# Fitting an antibody to an SCP2 domain-containing protein

Our target, an SCP2 domain-containing protein from Bacillales: MGNPLNALSLDEIWAKIGQELEAKPEPIQDEHIRYEFIIDEKGEVTRWQLLLDKGRAEIFPGIAGEPACTLELSGKHFRKLLTGDLNSMAAFMTGKLKVFGNVGFALKLENLLKEYQFTG

Our starting antibody Fv, heavy and light chains: VH: QVQLQQSGAELVKPGASVKLSCTPSGFKSSYYIIQWVKQRPEQGLEWIGRIYRKFGISKYDPKFQGKATITADTSSNTAYLQLSSLTSEDTAVYYCASSDVSISNFNALSYWGQGTTVTVSS VL: DIEMTQSPSSLGVSVGEKVTMSCKSSQNILYDDDGENRLAWYQQKPGQSPKLLIYWASNRYSGVPDRFTGTGSGTDFTLTISSVKAEDLAVYYCQQSYNGIFTFGAGTKLELK

In silico complex, binder last:
């Protein structure tokens, strides 16, 4: 069985992320951080930013501010990260997940994502 | 109750442009997608394209590239369909539509506006 | 382009009859990854906007009576109305969403004999 987000375009996945974060603000209630994602979707590289601020989430295509943490990965690994199917340590050690800035925030993000169910 | 309120009927001359509006209300999420569908008199449905309103990203059926421009005003949540270089082929009812994200299906059109009739007359 | 072919183009029925109508896609629209067919069915009554009936080939949308059943997979799909009511007289459209560009069939018009 494949990843349930495989049928969605990257734009649709980001809309779903926004939807889930809006529906369940409790896990981000104490957050004040900007994440950046550089995603290689079958050779097309796009940049996205996620601002978490005191129970609110905003999603920006492109650059909207200075991120505390930048994650660079393929569209395939991005989908796995969201569904909890990515072995993040193995991906980091093999270069399939690149982290720039504070690595502690990347670990916090991974744990935060486990509070949500991103299914297609 | 989700509603998509569309602008009123348009009578326009060949070669002109027209801009139709679709104003959504009642959505629980701010991350909905507005799609546009054309129906010529006594004909079937043709998908024109969509806009990811929150992101300002538009996508089109290649047949409508250059004919249609889909935009949105993020402050008012109104989406727009602009049709250029109008001909008699553009005489149709134009619907805006959106998906019920509660069923996690962006590919089915759950909510439809009332339609806007555009008549291109010589 | 994925072409959607509906048949018949029109169908005459009496109230209470069971009816079926066909929708065929020019290519497989089943996603192996989630096992769902990218097919929807719509009903359009004269002078009204379309209404969603079925999504993912077989799932009834909220408020749709259980006399409407979608079946099929891959390339061959069927909409069945188990006992037609007068209010079911409409044009029925199928729609694929497999490749991000939506395509509708030409429709099947259901008419009273």
């Amino acid at each position: 069985m494949g990843n349930p987000l495989n049928a969605l375009s990257l734009d649709e996945i980001w809309a779903k992320i926004g939807q889930e974060l809006e529906a369940k603000p409790e896990p981000i209630q104490d957050e004040h951080i900007r994440y950046e994602f550089i995603i290689d979707e079958k050779g097309e590289v796009t940049r996205w930013q996620l601002l978490l601020d005191k129970g609110r989430a905003e999603i920006f295509p492109g650059i909207a501010g200075e991120p505390a943490c930048t994650l660079e990965l393929s569209g395939k690994h991005f989908r796995k990260l969201l569904t909890g199917d990515l072995n993040s340590m193995a991906a980091f050690m093999t270069g399939k997940l690149k982290v720039f800035g504070n690595v502690g925030f990347a670990l916090k993000l991974e744990n935060l994502l486990k509070e949500y169910q991103f299914t297609g | 109750q989700v509603q998509l309120q569309q602008s009123g009927a348009e009578l326009v001359k060949p070669g002109a442009s027209v801009k139709l509006s679709c104003t959504p209300s009642g959505f629980k999420s701010s991350y909905y997608i507005i799609q546009w569908v054309k129906q010529r008199p006594e004909q079937g449905l043709e998908w024109i394209g969509r806009i990811y309103r929150k992101f300002g990203i538009s996508k089109y059926d290649p047949k409508f590239q250059g004919k249609a421009t889909i935009t949105a005003d993020t402050s008012s949540n109104t989406a727009y369909l602009q049709l250029s270089s109008l001909t008699s082929e553009d005489t149709a009812v134009y619907y805006c539509a959106s998906s019920d994200v509660s069923i996690s299906n962006f590919n089915a059109l759950s909510y439809w506006g009332q339609g806007t009739t555009v008549t291109v007359s010589s | 382009d994925i072409e959607m072919t509906q048949s018949p183009s029109s169908l005459g029925v009496s109230v209470g009859e069971k009816v079926t109508m066909s929708c065929k896609s020019s290519q497989n629209i089943l996603y192996d990854d989630d096992g769902e067919n990218r097919l929807a069915w719509y009903q359009q009554k004269p002078g009204q906007s379309p209404k969603l009936l079925i999504y993912w080939a077989s799932n009834r949308y909220s408020g749709v009576p259980d006399r409407f059943t979608g079946t099929g997979s891959g390339t061959d799909f069927t909409l069945t109305i188990s006992s037609v009511k007068a209010e079911d007289l409409a044009v029925y459209y199928c729609q694929q969403s497999y490749n991000g560009i939506f395509t509708f069939g030409a429709g099947t018009k259901l008419e009273l004999k």

The site centres on a target helix bearing acidic Asp11, Glu12 and Glu22, beside a hydrophobic patch formed by Trp48, Ile59 and Pro61. Antibody residues are labelled heavy or light and numbered sequentially along each chain. All structures and binding outcomes here are computed, not measured. Each step mutates the incumbent, our best design so far.

## Histidine in place of heavy Ser29, tyrosine in place of heavy Phe55

Heavy Ser29 hydrogen-bonds to target Glu22, while heavy Phe55 covers the hydrophobic patch. We annotate this pair as affinity-reducing in the prediction and keep the incumbent. No reliable pose emerges; perhaps the greasy patch tolerates a hydroxyl poorly, but either mutation could be responsible.

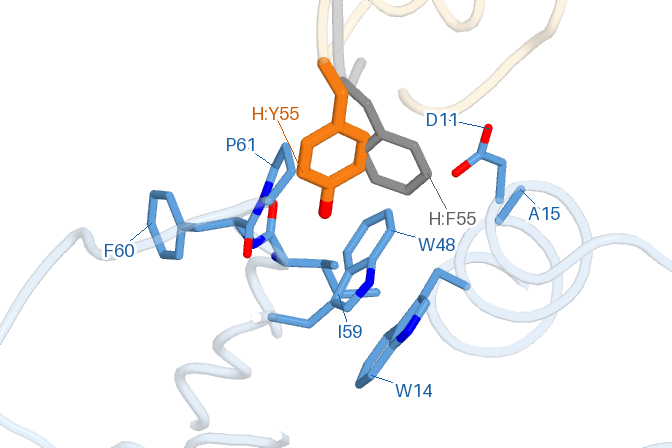
Tyrosine (orange) in place of heavy Phe55 (gray), overlaid on the earlier pose, with target Trp48, Ile59 and Pro61 (blue). Dashes in these pictures mark polar contacts in a single prediction; the text goes by what most predictions agree on, which may be fewer bonds.

## Lysine in place of heavy Ser29, leucine in place of heavy Ile57

The serine bonds to target Glu22, and the isoleucine rests against target Asp11. Predicted binding strength seems far lower than for the incumbent, so we discard both. The complex is too uncertain for contacts to explain why.

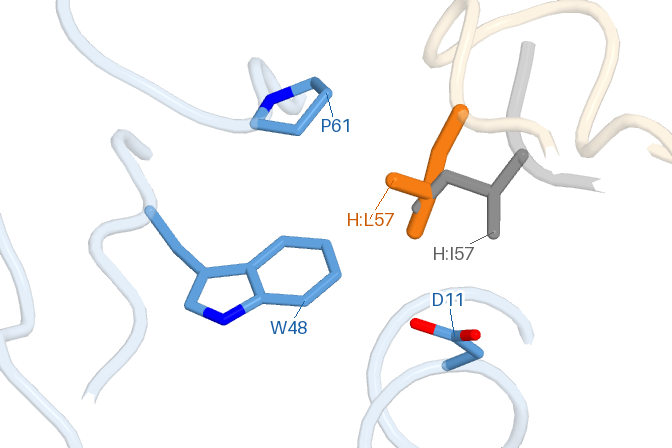
Leucine in place of heavy Ile57, with target Asp11, Trp48 and Pro61.

## Phenylalanine in place of heavy Tyr52, lysine in place of heavy Ile57

Both old residues touch target Asp11, and the tyrosine also meets Glu12. If we introduce this pair, we see much tighter predicted binding, and a new incumbent.

Heavy Phe52 keeps those contacts and adds target Ala15. Heavy Lys57 reaches target Pro61 and takes over the Asp11 salt bridge from heavy Lys59. Lysine's hydrocarbon stem and charged tip plausibly suit this border between patch and acid, though we cannot divide the credit.

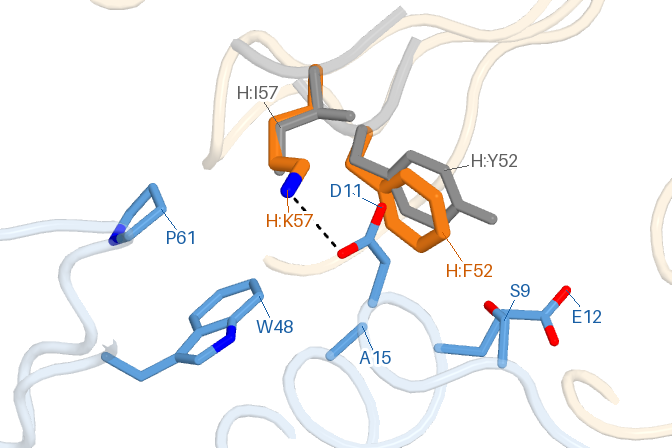
Phenylalanine and lysine in place of heavy Tyr52 and Ile57, with target Asp11, Glu12, Ala15 and Pro61.

## Arginine in place of heavy Tyr31, glutamine in place of heavy Ser104

Heavy Tyr31 lies across target Ala15, Gly18, Glu22 and Ile59; heavy Ser104 has no stable partner. Modelled with the target, this variant is seemingly a much weaker binder, and we drop it. Its placement is unresolved, but arginine may replace a broad ring poorly.

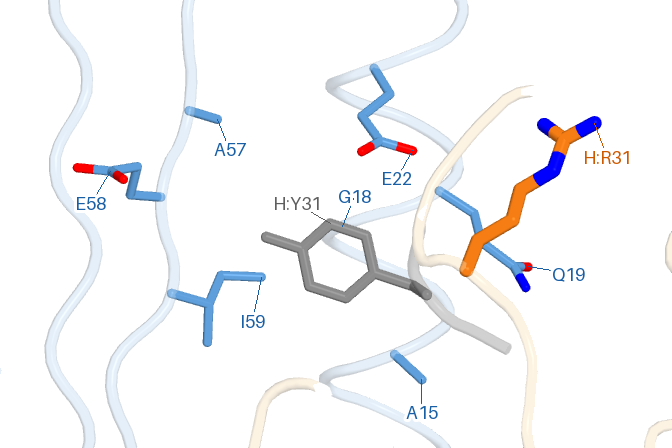
Arginine in place of heavy Tyr31, overlaid on the earlier pose, with target Ala15, Gly18 and Glu22.

## Aspartate in place of heavy Phe52, glutamate in place of light Arg38

Heavy Phe52 contacts target Asp11, Glu12 and Ala15, and light Arg38 touches target Ala7. The prediction reads strongly affinity-reducing, so the incumbent stays. Lacking a dependable structure, we can only suspect repulsion between added acids and an acidic surface.

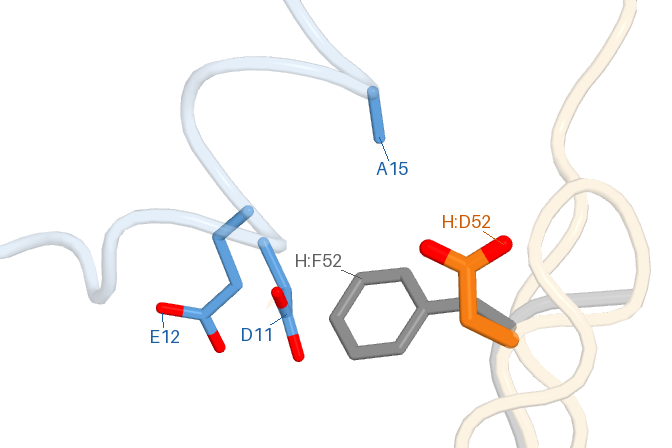
Aspartate in place of heavy Phe52, overlaid on the earlier pose, with target Asp11 and Glu12.

## Glutamate in place of heavy Ser29, arginine in place of heavy Asn107

Heavy Ser29 bonds to target Glu22, while heavy Asn107 makes no lasting contact. Computed binding seems about level with the incumbent, which we keep.

Heavy Glu29 now touches target Gln19 instead. Heavy Arg107 forms a salt bridge with target Glu12 and bonds to the Ala7 backbone. Gains and losses may cancel.

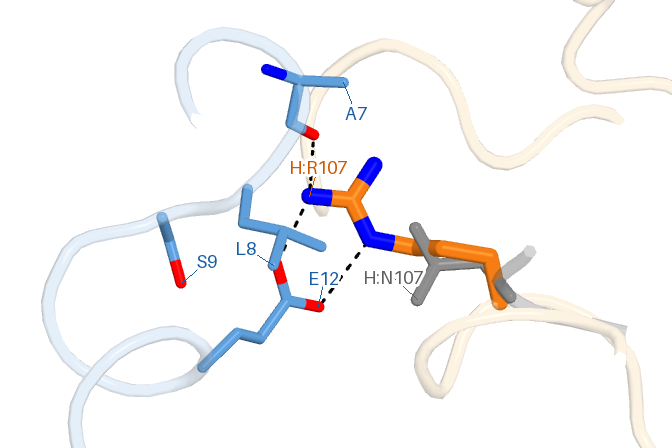
Arginine in place of heavy Asn107, with target Ala7 and Glu12.

## Proline in place of heavy Phe55, histidine in place of light Tyr31

Heavy Phe55 spans the patch plus target Trp14 and Ala15; light Tyr31 meets target Asn6 and Ala7. With these mutations we see looser predicted binding, and keep neither. Proline retains only target Ile59 and Pro61, and histidine only Ala7, so reduced packing is a likely cause.

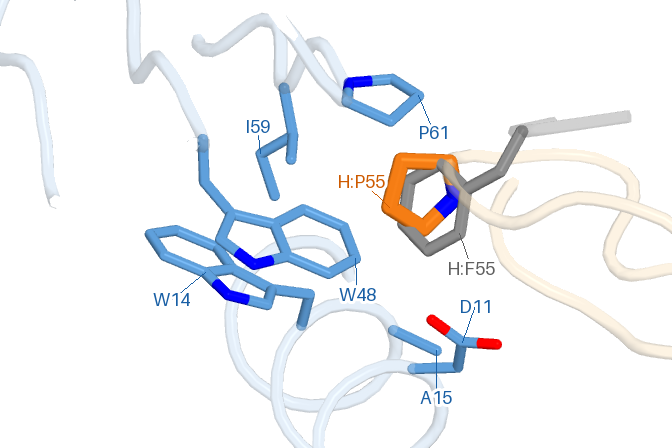
Proline in place of heavy Phe55, with target Trp48, Ile59 and Pro61.

## Lysine in place of heavy Phe52, leucine in place of light Asp33

The phenylalanine sits against target Asp11, Glu12 and Ala15, while the aspartate grazes the target's amino terminus. The modelled variant appears a much weaker binder and is set aside. It has no trustworthy pose; ring packing may matter more here than complementary charge.

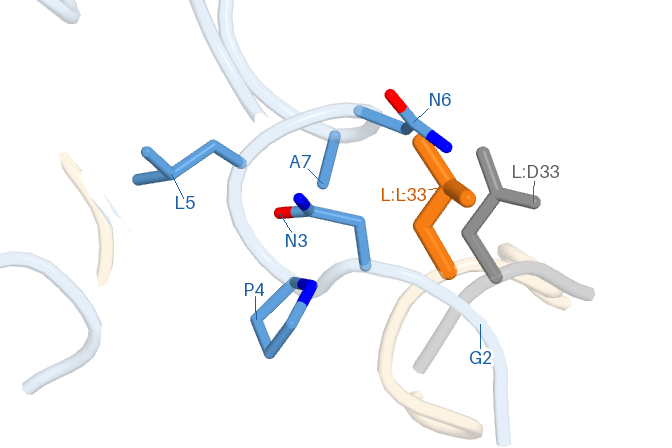
Leucine in place of light Asp33, overlaid on the earlier pose, with target Gly2 through Ala7.

## Proline in place of heavy Phe55, alanine in place of heavy Ser110

Heavy Phe55 covers the patch, whereas heavy Ser110 has no consistent target contact. This step is predicted to be strongly affinity-reducing, and the incumbent holds. Proline touches only target Pro61, and heavy Phe52 shifts from target Asp11 and Glu12 toward Trp14, suggesting a disturbed loop.

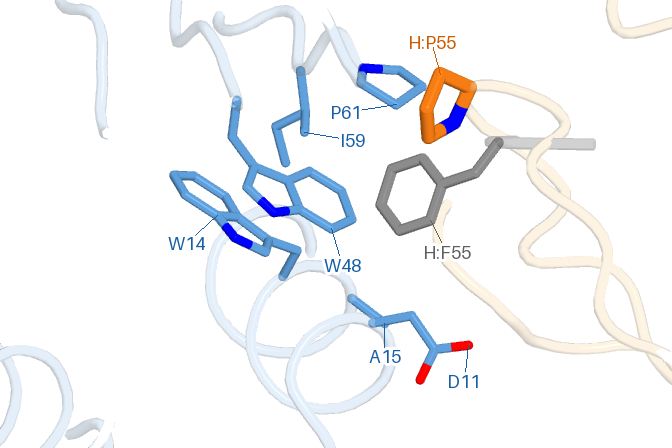
Proline in place of heavy Phe55, with target Trp14, Trp48 and Pro61.

## Proline in place of heavy Phe55, threonine in place of heavy Asn105

Alongside the ring on the patch, we change an asparagine that touches target Leu8. Predicted binding seems far below the incumbent's, so neither mutation stays. No convincing pose results, though losing the ring is again a reasonable suspect.

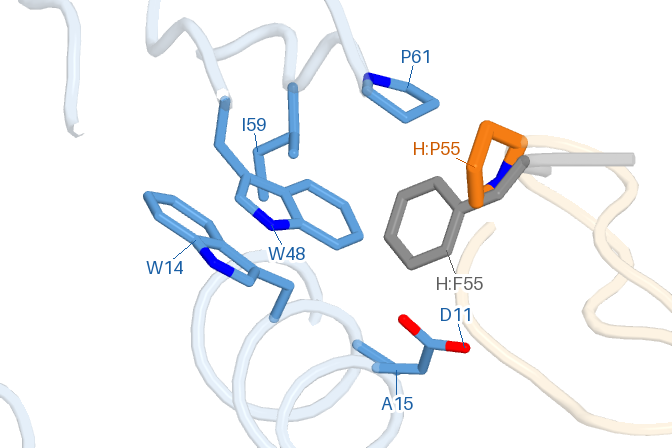
Proline in place of heavy Phe55, overlaid on the earlier pose, with target Trp48, Ile59 and Pro61.

## Leucine in place of light Ile29, tyrosine in place of light Phe102

Neither old residue steadily touches the target. If we introduce both mutations, we see tighter computed binding, and we carry them forward.

The replacements make no steady contact either, but heavy Asn105 gains a hydrogen bond to target Lys16, and light Asp33 settles against target Ala7. Loop positioning may be involved; direct contacts offer no explanation.

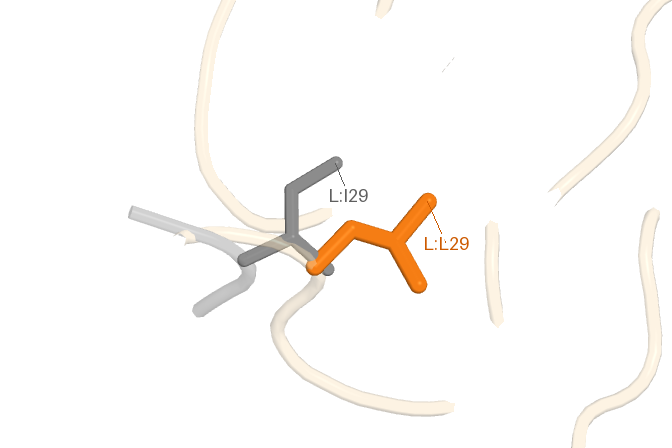
Leucine in place of light Ile29, with no target residue near enough to draw.

## Threonine in place of heavy Ser30, lysine in place of heavy Phe106

Heavy Ser30 hydrogen-bonds to target Glu22, and heavy Phe106 leans on target Glu12. In the model, this variant looks a much weaker binder, so we pass over it.

Threonine preserves the bonds, but lysine finds no stable partner, and the two contacts just gained disappear. Losing the ring is probably the larger cost.

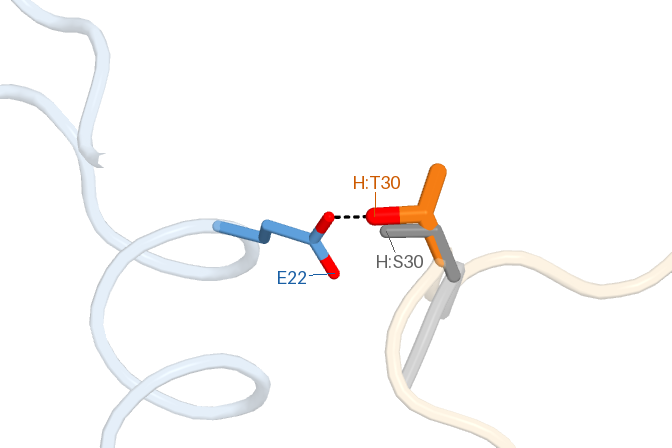
Threonine in place of heavy Ser30, with target Glu22.

## Phenylalanine in place of heavy Ile33, serine in place of heavy Val101

Heavy Ile33 lacks a regular contact, and heavy Val101 only brushes target Lys16 and Gln19. The prediction marks this pair as affinity-enhancing, and both join the incumbent.

Heavy Phe33 lies against target Asp11, Glu12 and Ala15, while heavy Ser101 hydrogen-bonds to target Gln19. Heavy Arg50 packs against target Glu12 as heavy Phe52 leaves it. Added ring packing, a better polar match, or both may explain the gain.

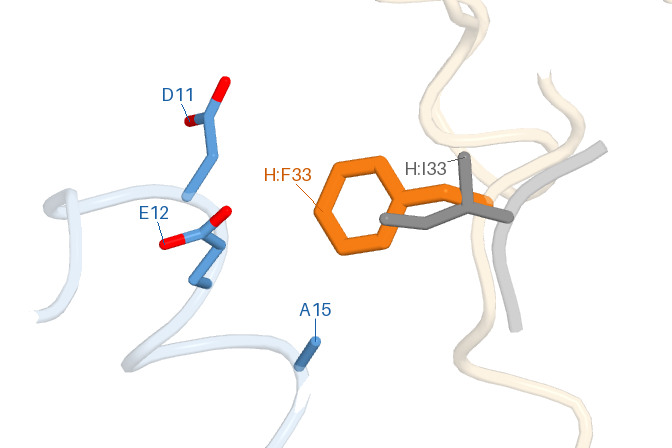
Phenylalanine in place of heavy Ile33, with target Asp11, Glu12 and Ala15.

## Tryptophan in place of heavy Phe55, histidine in place of light Tyr31

The phenylalanine rests on the patch, the tyrosine on target Ala7. Expected binding strength seems lower than for the incumbent, which remains.

Tryptophan adds target Trp14 and a bond to the Ile59 backbone, and histidine keeps Ala7. However, heavy Phe33 loses target Ala15, and heavy Phe52 loses target Asp11. The larger ring may displace its neighbours, though histidine could also contribute.

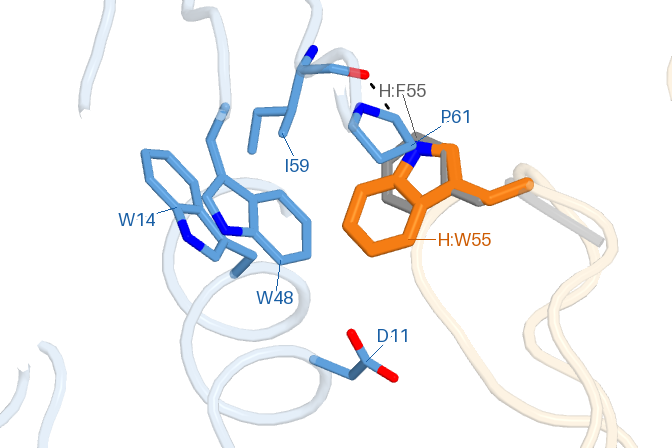
Tryptophan in place of heavy Phe55, with target Trp14, Trp48 and Ile59.

## Arginine in place of heavy Tyr31, glutamine in place of heavy Phe55

These rings cover the target's helix and patch, respectively. If we replace both, we see much looser predicted binding, and retain the incumbent. The pose is uncertain, but polar, flexible side chains probably cannot supply the same packing.

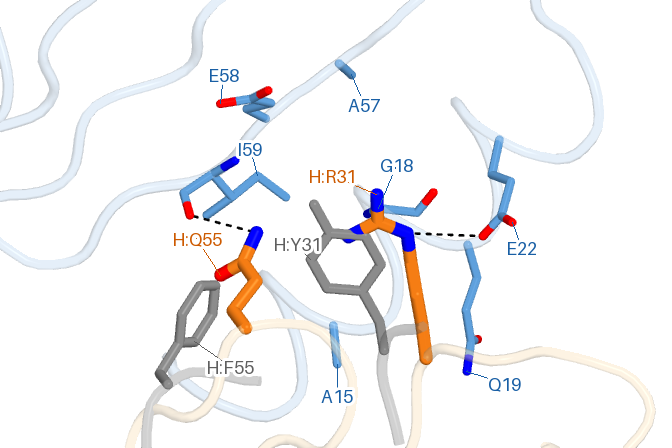
Arginine and glutamine in place of heavy Tyr31 and Phe55, with target Ala15, Glu22 and Ile59.

## What this target wants

Our best design carries heavy Phe33, Phe52, Lys57 and Ser101 with light Leu29 and Tyr102, and is predicted to bind far better than the start.

Its sequence: VH: QVQLQQSGAELVKPGASVKLSCTPSGFKSSYYFIQWVKQRPEQGLEWIGRIFRKFGKSKYDPKFQGKATITADTSSNTAYLQLSSLTSEDTAVYYCASSDSSISNFNALSYWGQGTTVTVSS VL: DIEMTQSPSSLGVSVGEKVTMSCKSSQNLLYDDDGENRLAWYQQKPGQSPKLLIYWASNRYSGVPDRFTGTGSGTDFTLTISSVKAEDLAVYYCQQSYNGIYTFGAGTKLELK

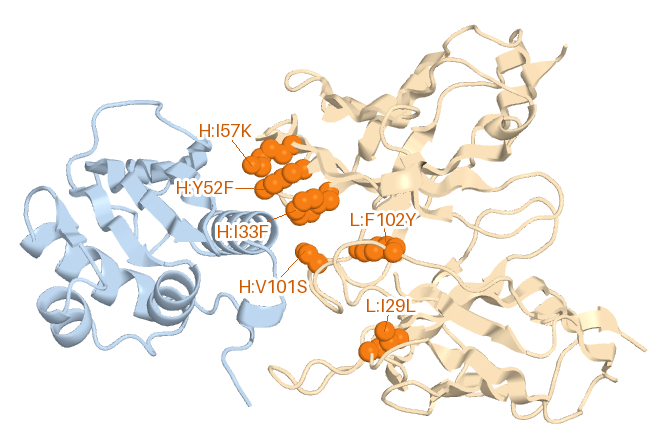
The final complex, with the target pale blue, the binder pale orange and mutated side chains as orange spheres.

The predictions favor an aromatic core: heavy Tyr31, Phe33, Phe52 and Phe106 against the target helix around Ala15, and heavy Phe55 on the hydrophobic patch. Around that core, they favor positive heavy Lys57 and Arg50 opposite target Asp11 and Glu12, and small hydrogen-bonding residues, with heavy Ser29 and Ser30 at target Glu22 and heavy Ser101 at target Gln19. The light chain mainly supports the edge near target Ala7.

They disfavor trading core rings for charged residues, or adding acid beside target Asp11 and Glu12. Every variant replacing heavy Phe55 fares worse, even with another aromatic. Because the mutations all come in pairs, these preferences for individual positions remain inferences.